Researcher: How does a nanobody hold on to a surface where greasy side chains lie among charged and polar ones? It has to cover the first kind without stranding the second away from water. The target is a phosphoglycerate mutase from the Parcubacteria group.

Target sequence: MRLYIDVMRHAHATKVPGVDDLYRPLSEMGISQALAARDRYRNEFEKIRLVLHSPAPRALCTAAIIIGEVRQPFINVDRLWTFRNQRFGNQQWQAFDKYGYELPKYLEDPVAAEAMHYFGSHAAIEVLNQMDLMLGLGDYDGDIVIVAGHAVCSNFLAFHLSGKQDDNVFKIALAETRRLRLVFEDGKYVGIAKDDH

Starting nanobody, numbered sequentially along the chain: QVQLVETGGGLVQPGGSLRLSCTASGFTISGYDMTWYRQAPGKQRELVAVISSAGGSTNYTDSVRGRFTISRDNTKNMVYLQMNSLKPEDTAVYYCNVRFSKSWGQGTQVTVSS

Backbone model:
């Protein structure tokens, strides 16, 4: 059986004075981006089995606008955003402040890389656990699991979902609403789908 | 025909150790990531540990990280879980499987009790 995991970057969000960064809403541009992104799933809506999203509303809203369906489970996965370890959480925030979306800079800085791999490792376990709970209920051939998250974080998550074997996930800078499509055949990771970054 | 048989469970005191074994038949594990799961009474099955197909990469849930070690022997078609510093919260039936499997073995019972 073939399974796809789409690790997706949320659409454009805006800052609201006095509001915690976690709760930044989608901007008008972000809503337009997500609406346009529906075309990428036009012939696959019935294949979407599960949506996992970070606790950030912008991640949830991006996925909800794109698929438009109300019959799939949407499950919050705190690990797609939250930092359970104070040291690594501080290092991750410092890397965000320093490098923003410049993915190669995270890989070049051992402190940032360590924190991001800590994130990716813990996020991947939680994603896999949620998927096992849902996929154990039936046939999933050709099904898609959406994981709606954040720039840079999504690349590290994808690396860990591959079993730490596919460095090609780091060669792709995700634009807003774009995804890395990870391909599994009978539970075996086989690579990134060629298109749609 | 595909079969996974878990062994090595038992009763152990808190702080003790157990080594679980998983024997696969009907397929070769060498191409697959292998996973240990556990299910405590009244709870859903949860992922415990993952090991990559080549054996070079492992990952663990937070509750067992640093205490449990997953390993594999592809020549024997076996997967192992070394469980150290066992706690009552580790009491469960333990299962091994390939990722995203539809079918399960009987598992092996681990009971940690004083």
């Amino acid at each position: 059986m073939r399974l796809y995991i789409d690790v997706m970057r949320h659409a454009h969000a805006t800052k609201v004075p006095g509001v915690d960064d976690l709760y930044r809403p989608l901007s008008e541009m972000g809503i337009s981006q997500a609406l346009a992104a529906r075309d990428r799933y036009r012939n696959e809506f019935e294949k979407i089995r599960l949506v996992l999203h970070s606790p950030a509303p912008r991640a949830l809203c991006t996925a909800a606008i794109i698929i438009g369906e109300v019959r799939q489970p949407f499950i919050n996965v705190d690990r797609l955003w939250t930092f359970r370890n104070q040291r690594f959480g501080n290092q991750q925030w410092q890397a965000f402040d320093k490098y923003g979306y410049e993915l190669p800079k995270y890989l070049e800085d051992p402190v940032a890389a360590e924190a991001m791999h800590y994130f990716g490792s813990h996020a991947a376990i939680e994603v896999l656990n949620q998927m096992d709970l849902m996929l154990g209920l039936g046939d999933y051939d050709g099904d898609i699991v959406i994981v709606a998250g954040h720039a840079v974080c999504s690349n590290f998550l994808a690396f860990h979902l591959s079993g730490k074997q596919d460095d090609n996930v780091f060669k792709i800078a995700l634009a807003e609403t774009r995804r890395l499509r990870l391909v599994f055949e009978d539970g075996k990771y086989v690579g990134i789908a060629k298109d749609d970054h | 025909q595909v079969q996974l048989v878990e062994t090595g469970g038992g009763l152990v005191q808190p702080g003790g150790s157990l080594r679980l074994s998983c024997t696969a038949s009907g397929f070769t594990i060498s191409g697959y990531d292998m996973t240990w799961y556990r299910q405590a009474p009244g709870k859903q099955r949860e992922l415990v540990a993952v090991i990559s197909s080549a054996g070079g990469s492992t990952n663990y849930t937070d509750s067992v990280r640093g205490r449990f070690t997953i390993s594999r022997d592809n020549t024997k078609n076996m997967v192992y879980l070394q469980m150290n510093s066992l706690k009552p919260e580790d009491t469960a039936v333990y299962y091994c499987n390939v990722r995203f499997s539809k079918s399960w073995g009987q598992g092996t019972q681990v009971t940690v009790s004083s």

Modeller: The structures and binding effects I describe all come from computation, and none is a measurement. In the starting model, the nanobody's framework lies along a target helix, with binder Leu47 against Ile125, Leu128 and Asn129. Binder Asn59, Asp62 and Arg65 make polar contacts around the target's Ser121, His122 and Arg79. The binding loops CDR1, CDR2 and CDR3 reach the target's Lys188, Lys164 and a hydrophobic patch around Met131, respectively. This design is our first baseline, and each mutant is compared with the best design so far.

Researcher: What does Gly31→Lys do in the binder's CDR1?

Modeller: Predicted affinity is essentially unchanged. Glycine only grazes the target's Lys188, and lysine does no more. Elsewhere, binder Arg65 gains a hydrogen bond to Ser121, while Tyr32 loses its packing on Lys188 and Phe100 loses contact with Leu128 and Phe184. These shifts bring no net benefit, so Gly31 stays.

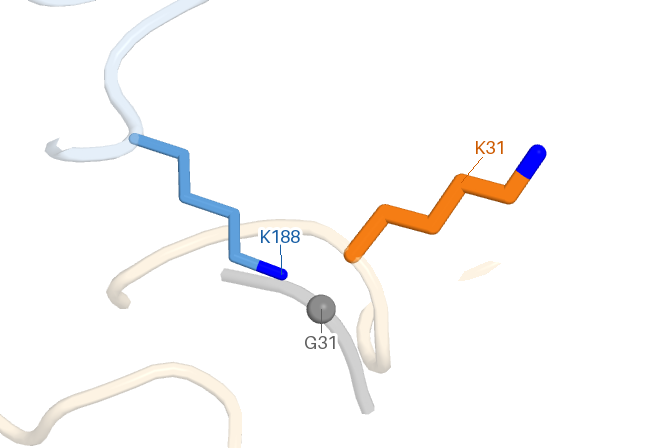
Gly31→Lys near Lys188, with the old side chain gray, the new one orange and target residues blue, as in all the close-ups. Each close-up shows one of several predicted models, with close polar atoms joined by dashes; the discussion ignores those that don't recur across predictions.

Researcher: And next door, Tyr32→Ile?

Modeller: The calculation has no real preference. The tyrosine ring rests on the target's Lys188, whereas isoleucine finds no steady partner. Binder Arg65 again picks up Ser121, and Lys102 moves from the target's Met1 to Gly138. The ring's contact seems dispensable here, but the baseline stands.

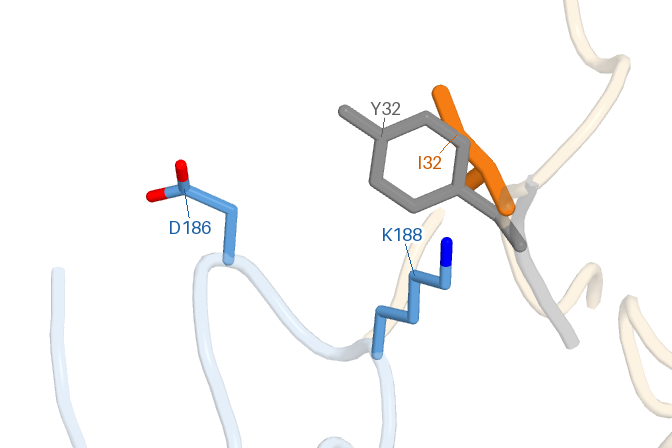
Tyr32→Ile, shown with target residues Asp186 and Lys188.

Researcher: What about a small polar side chain, Gly31→Ser?

Modeller: Affinity is expected to stay about level, and the mutation is not kept. Serine brushes the target's Lys188 just as glycine does. Binder Tyr32 comes off Lys188, and Phe100 trades Leu128 for Asp132 and Gly187. With lysine and serine both neutral, position 31 looks peripheral.

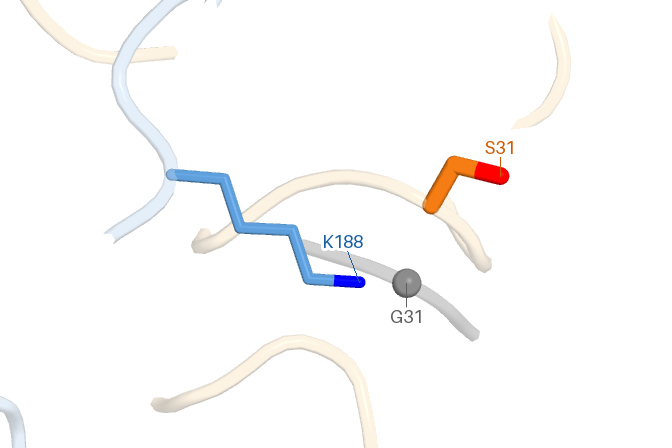
Gly31→Ser beside the target's Lys188.

Researcher: How does Ser53→Gly fare in CDR2?

Modeller: It is expected to enhance affinity, and it becomes the baseline. Serine makes only glancing contact with the target's Gln165, and glycine has no steady contact at all, so the contacts don't explain the gain. Glycine allows backbone angles that other residues find costly, which might help the loop settle, but that is conjecture.

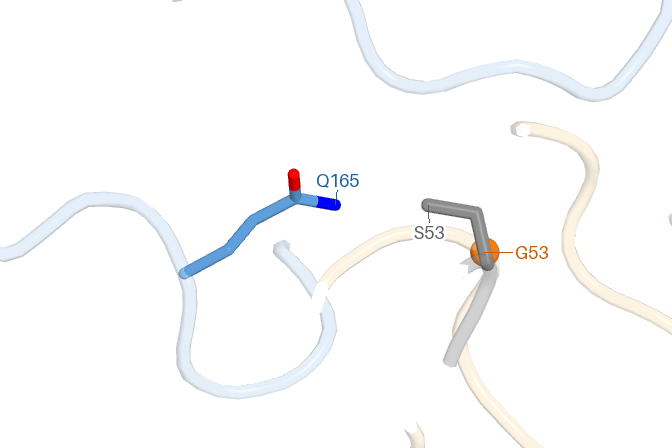
Ser53→Gly with the target's Gln165.

Researcher: With Gly53 in place, what comes of Val98→His in CDR3?

Modeller: There is no appreciable predicted gain or loss. Valine lies at the fringe of the target's Asp186, and histidine, though able to form hydrogen bonds, engages nothing consistently. Binder Phe100 also loses Leu128, and Lys102 loses Met1. Valine stays.

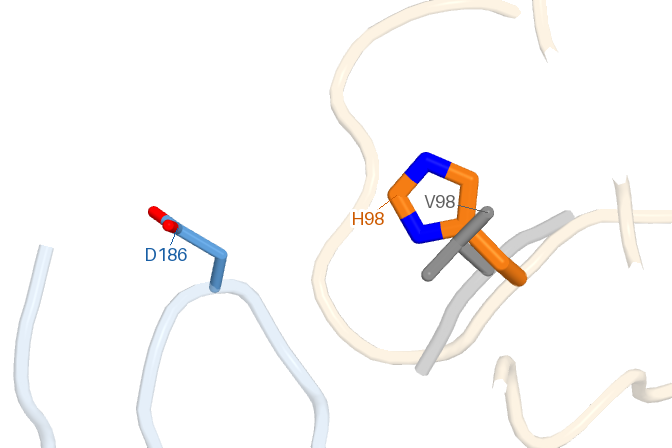
Val98→His near the target's Asp186.

Researcher: What happens with Ser57→Arg in CDR2?

Modeller: That mutant is disfavored by the calculation and is dropped. Serine hydrogen-bonds to the backbone of the target's Gly163 and packs against Lys164. Arginine keeps the packing but loses the bond. It also brings a positive charge close to a lysine, so the missing bond and repulsion may both contribute.

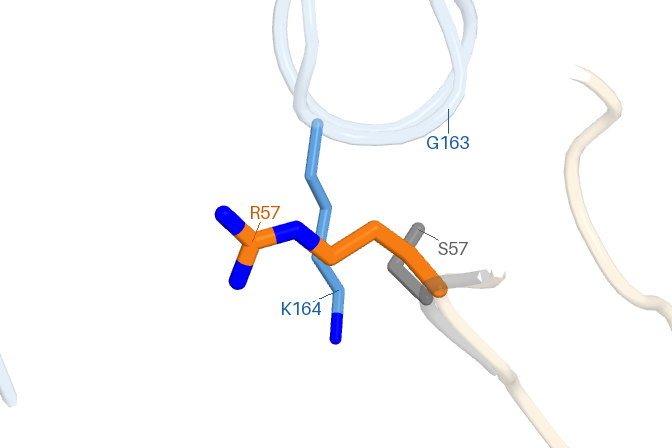
Ser57→Arg alongside target residues Gly163 and Lys164.

Researcher: And Lys102→Pro, toward the end of CDR3?

Modeller: It is expected to reduce affinity, so lysine remains. Both residues pack against the target's Met1 and Gly138, which leaves the loss unexplained by contacts. Proline restricts the backbone and removes an amide hydrogen, and the loop may accommodate that poorly in this particular baseline.

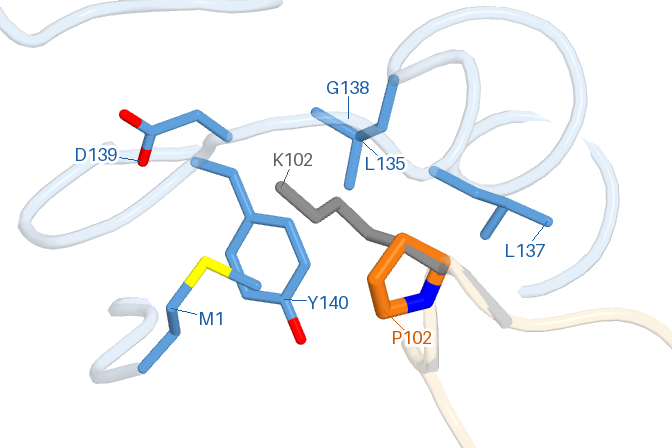
Lys102→Pro with the target's Met1, Leu135 and the stretch from Leu137 to Tyr140.

Researcher: What does Arg99→Leu do in the same loop?

Modeller: It gives a large predicted gain and is carried forward. Arginine and leucine both pack on the target's Leu128, but leucine does so without bringing a charge to a hydrophobic neighbor, which plausibly lowers the cost of shedding water. The interface also adjusts: binder Asp33 forms a backbone-to-backbone hydrogen bond with Gly187, and binder Arg45 forms a salt bridge with Asp132. Meanwhile, Asn59 stops packing on Ser121 and Lys102 leaves Met1. The benefit may therefore include a better overall fit.

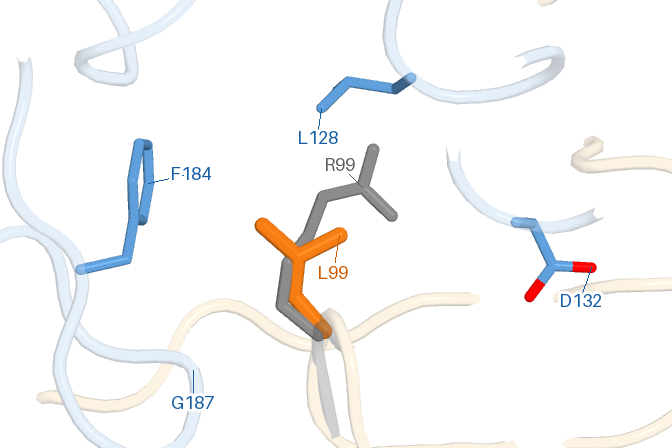
Arg99→Leu among target residues Leu128, Asp132, Phe184 and Gly187.

Researcher: On that baseline, how does Asp33→Phe do in CDR1?

Modeller: The calculation favors it, and Phe33 joins Gly53 and Leu99 in the baseline. Aspartate offers only its backbone hydrogen bond to the target's Gly187. Phenylalanine preserves that bond and adds packing against Ser162, Gly163, Phe184 and Tyr189, while binder Tyr32 gains contact with Gly187. The likely lesson is that when a residue bonds through its backbone, its side chain is free for other work, here covering a partly aromatic surface.

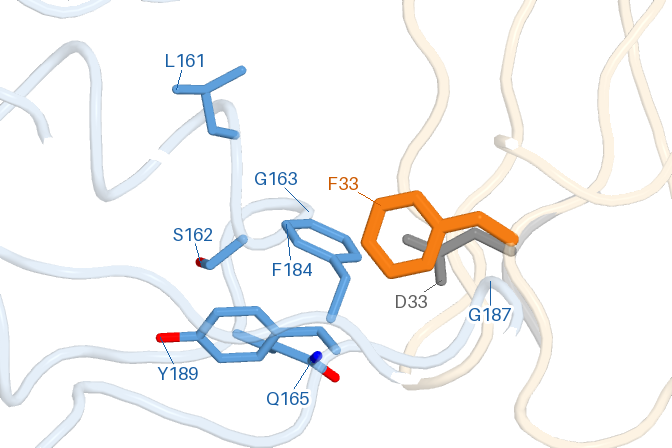
Asp33→Phe with the target's Leu161, Ser162, Gly163, Gln165, Phe184, Gly187 and Tyr189.

Researcher: What does Lys102→Pro do in this new background?

Modeller: This time predicted affinity hardly moves, and the mutation is not adopted. Lysine now only skims the target's Leu135, and proline skims Gly136. Position 102 has drawn away from the target, which may be why proline is tolerated. The effect of a mutation can depend on the design that receives it.

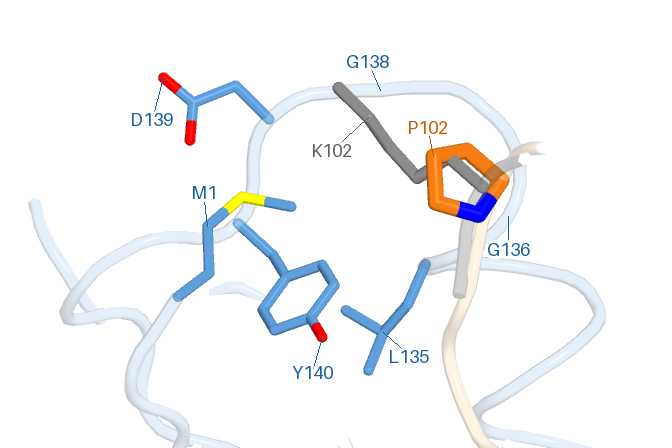
Lys102→Pro near the target's Met1, Leu135, Gly136 and the stretch from Gly138 to Tyr140.

Researcher: What about Phe100→Ile in CDR3?

Modeller: The result is a large predicted loss, so phenylalanine stays. Its ring nestles among the target's Leu3, Leu128, Met131, Leu135, Tyr140 and Phe184, while its backbone hydrogen-bonds to Tyr140. Isoleucine retains the bond and much of the packing but no longer reaches Leu128 or Phe184. Being hydrophobic is apparently not enough, and a shorter, branched side chain probably fills this pocket poorly.

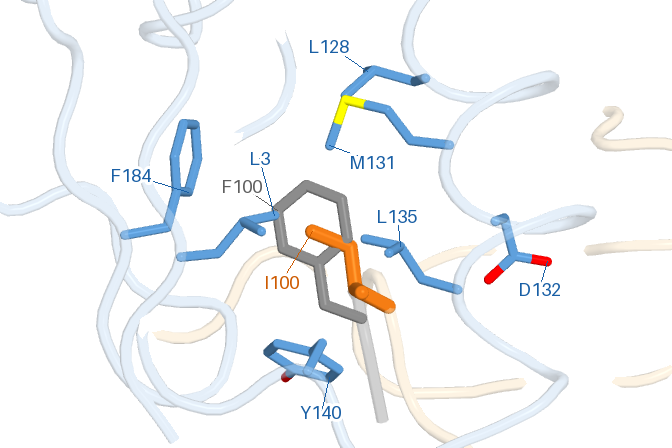
Phe100→Ile amid target residues Leu3, Leu128, Met131, Asp132, Leu135, Tyr140 and Phe184.

Researcher: Back in CDR2, how does Ser52→Gln compare?

Modeller: It is expected to reduce affinity and is set aside. Serine and glutamine both pack against the target's Gly163, so the contacts give no clear cause. The longer side chain gains no hydrogen bond to the target and may simply be awkward to fit so near its backbone.

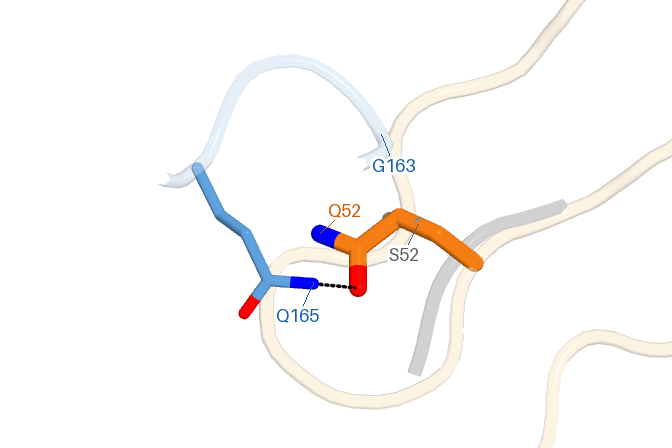
Ser52→Gln next to the target's Gly163 and Gln165.

Researcher: And Phe100→Tyr?

Modeller: The calculation strongly disfavors it, and the baseline holds. Tyrosine touches the same pocket residues as phenylalanine and keeps the backbone bond to the target's Tyr140. The only contact lost is between binder Tyr32 and Gly187, which seems too little to explain the drop. I infer that the added hydroxyl either crowds the pocket or is buried without a hydrogen-bond partner.

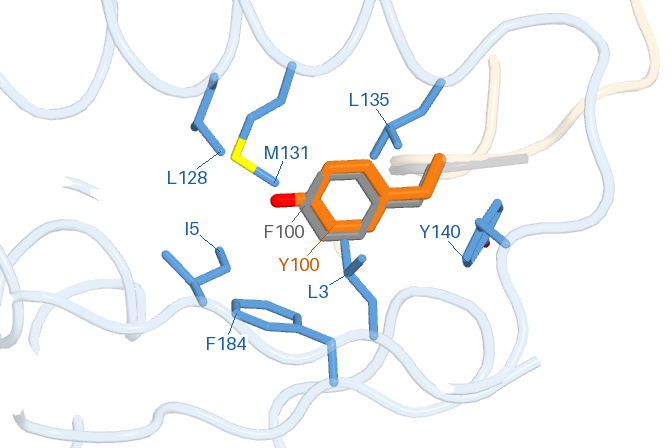
Phe100→Tyr with the target's Leu3, Ile5, Leu128, Met131, Leu135, Tyr140 and Phe184.

Researcher: How does Phe100→Thr come out?

Modeller: It is expected to reduce affinity sharply and is discarded. The model cannot place this mutant on the target with confidence, so there are no new contacts to trust. Threonine is both smaller and more polar, and is unlikely to replace the ring's packing between the target's Leu3, Met131 and Phe184.

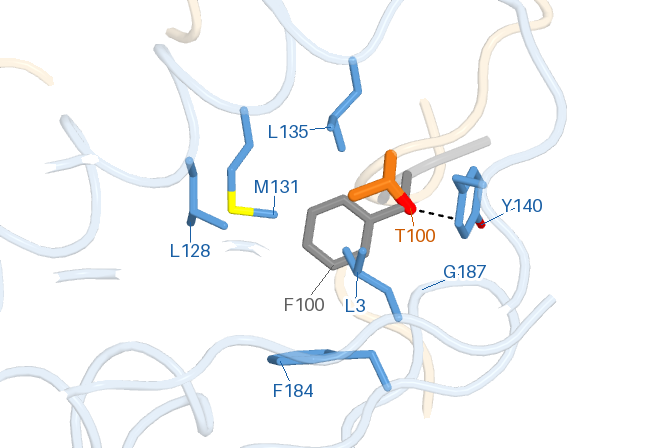
Phe100→Thr shown with target residues Leu3, Leu128, Met131, Leu135, Tyr140, Phe184 and Gly187.

Researcher: What about Phe100→Ala?

Modeller: That too is a large predicted loss, with no reliable binding arrangement, and Phe100 is retained. Alanine removes the ring without adding a polar group, so lost bulk appears damaging by itself. Taken together, the substitutions suggest that the pocket selects for size, shape and a nonpolar tip.

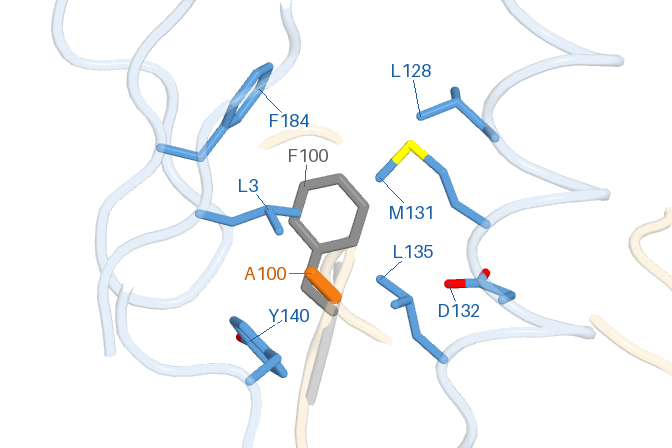
Phe100→Ala shown with the target's Leu3, Leu128, Met131, Asp132, Leu135, Tyr140 and Phe184.

Researcher: What does Ala54→Leu do in CDR2?

Modeller: The calculation rates it about equal to the baseline, which keeps alanine. Alanine lightly touches the target's Gly163 and Gln165, while leucine packs properly against Gln165. Laying a hydrophobic side chain on a polar loop residue probably earns little, even though it makes a new contact.

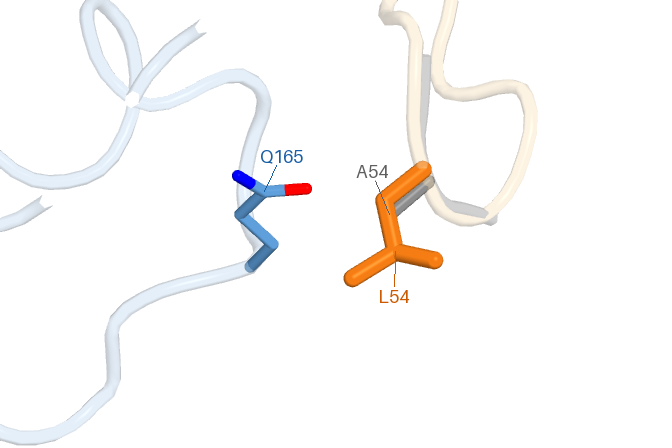
Ala54→Leu beside the target's Gln165.

Researcher: And Ser30→Trp in CDR1?

Modeller: No meaningful change in affinity is predicted, so serine stays. Despite its size, tryptophan has only the same marginal contact with the target's Lys188. Binder Val50 gains packing on Ile125, without evident benefit. Bulk seems to offer little where there is no surface within reach to cover.

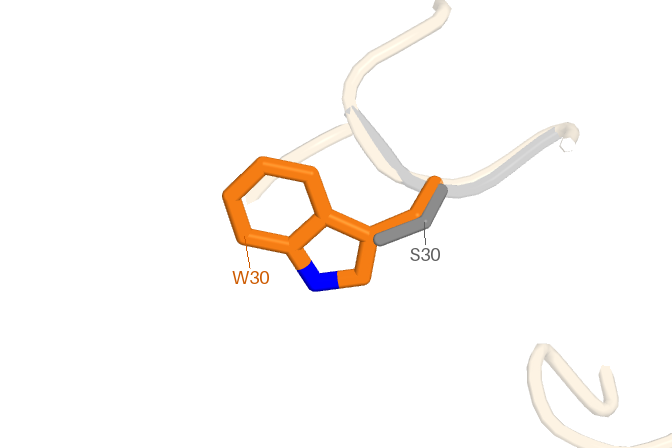
Ser30→Trp, with no target residue close enough to be drawn.

Researcher: Which design comes out best overall?

Modeller: The one carrying Asp33→Phe + Ser53→Gly + Arg99→Leu. It shows a large predicted gain over the start and a confidently modelled interface, though whether it really binds is unknown.

Final nanobody: QVQLVETGGGLVQPGGSLRLSCTASGFTISGYFMTWYRQAPGKQRELVAVISGAGGSTNYTDSVRGRFTISRDNTKNMVYLQMNSLKPEDTAVYYCNVLFSKSWGQGTQVTVSS

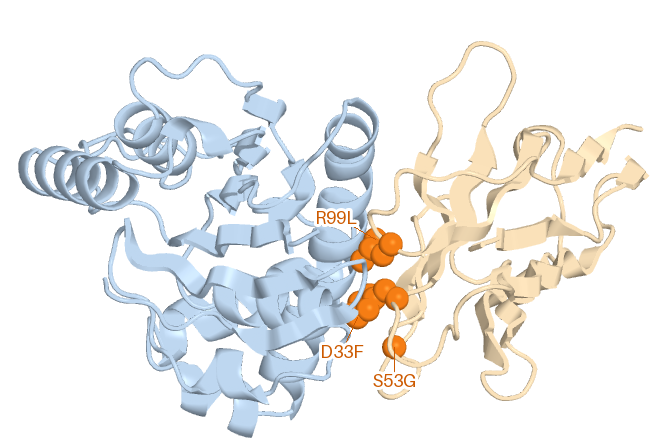
The whole final complex, with the target pale blue, the binder pale orange and the side chains that differ from the start as orange spheres.

Researcher: So what does this target want from a binder?

Modeller: The predictions favor a hydrophobic center built on phenylalanine at binder position 100, filling the pocket lined by the target's Leu3, Leu128, Met131, Leu135, Tyr140 and Phe184. Beside it, they favor leucine over arginine at 99, against Leu128. At 33 they favor an aromatic ring over an acid, packed on Phe184 and Tyr189 with the backbone bonded to Gly187.

In CDR2 they favor small residues: serine at 52, glycine at 53, and serine at 57 for its bond to the target's Gly163 backbone. The framework completes the modelled interface, with binder Leu47 and Tyr37 on the helix and Asn59, Asp62 and Arg65 providing polar links to the target's Ser121, His122 and Arg79. No mutant tests those framework positions, so their individual worth is uncertain.

The calculations argue against shrinking Phe100 or adding a hydroxyl to it, against glutamine at 52 or arginine at 57, and, in one background, against proline at 102. Extra bulk at 30, 31 or 54 brings no predicted benefit. They favor well-fitted nonpolar side chains where the target is hydrophobic, and compact ones along its Gly163 loop.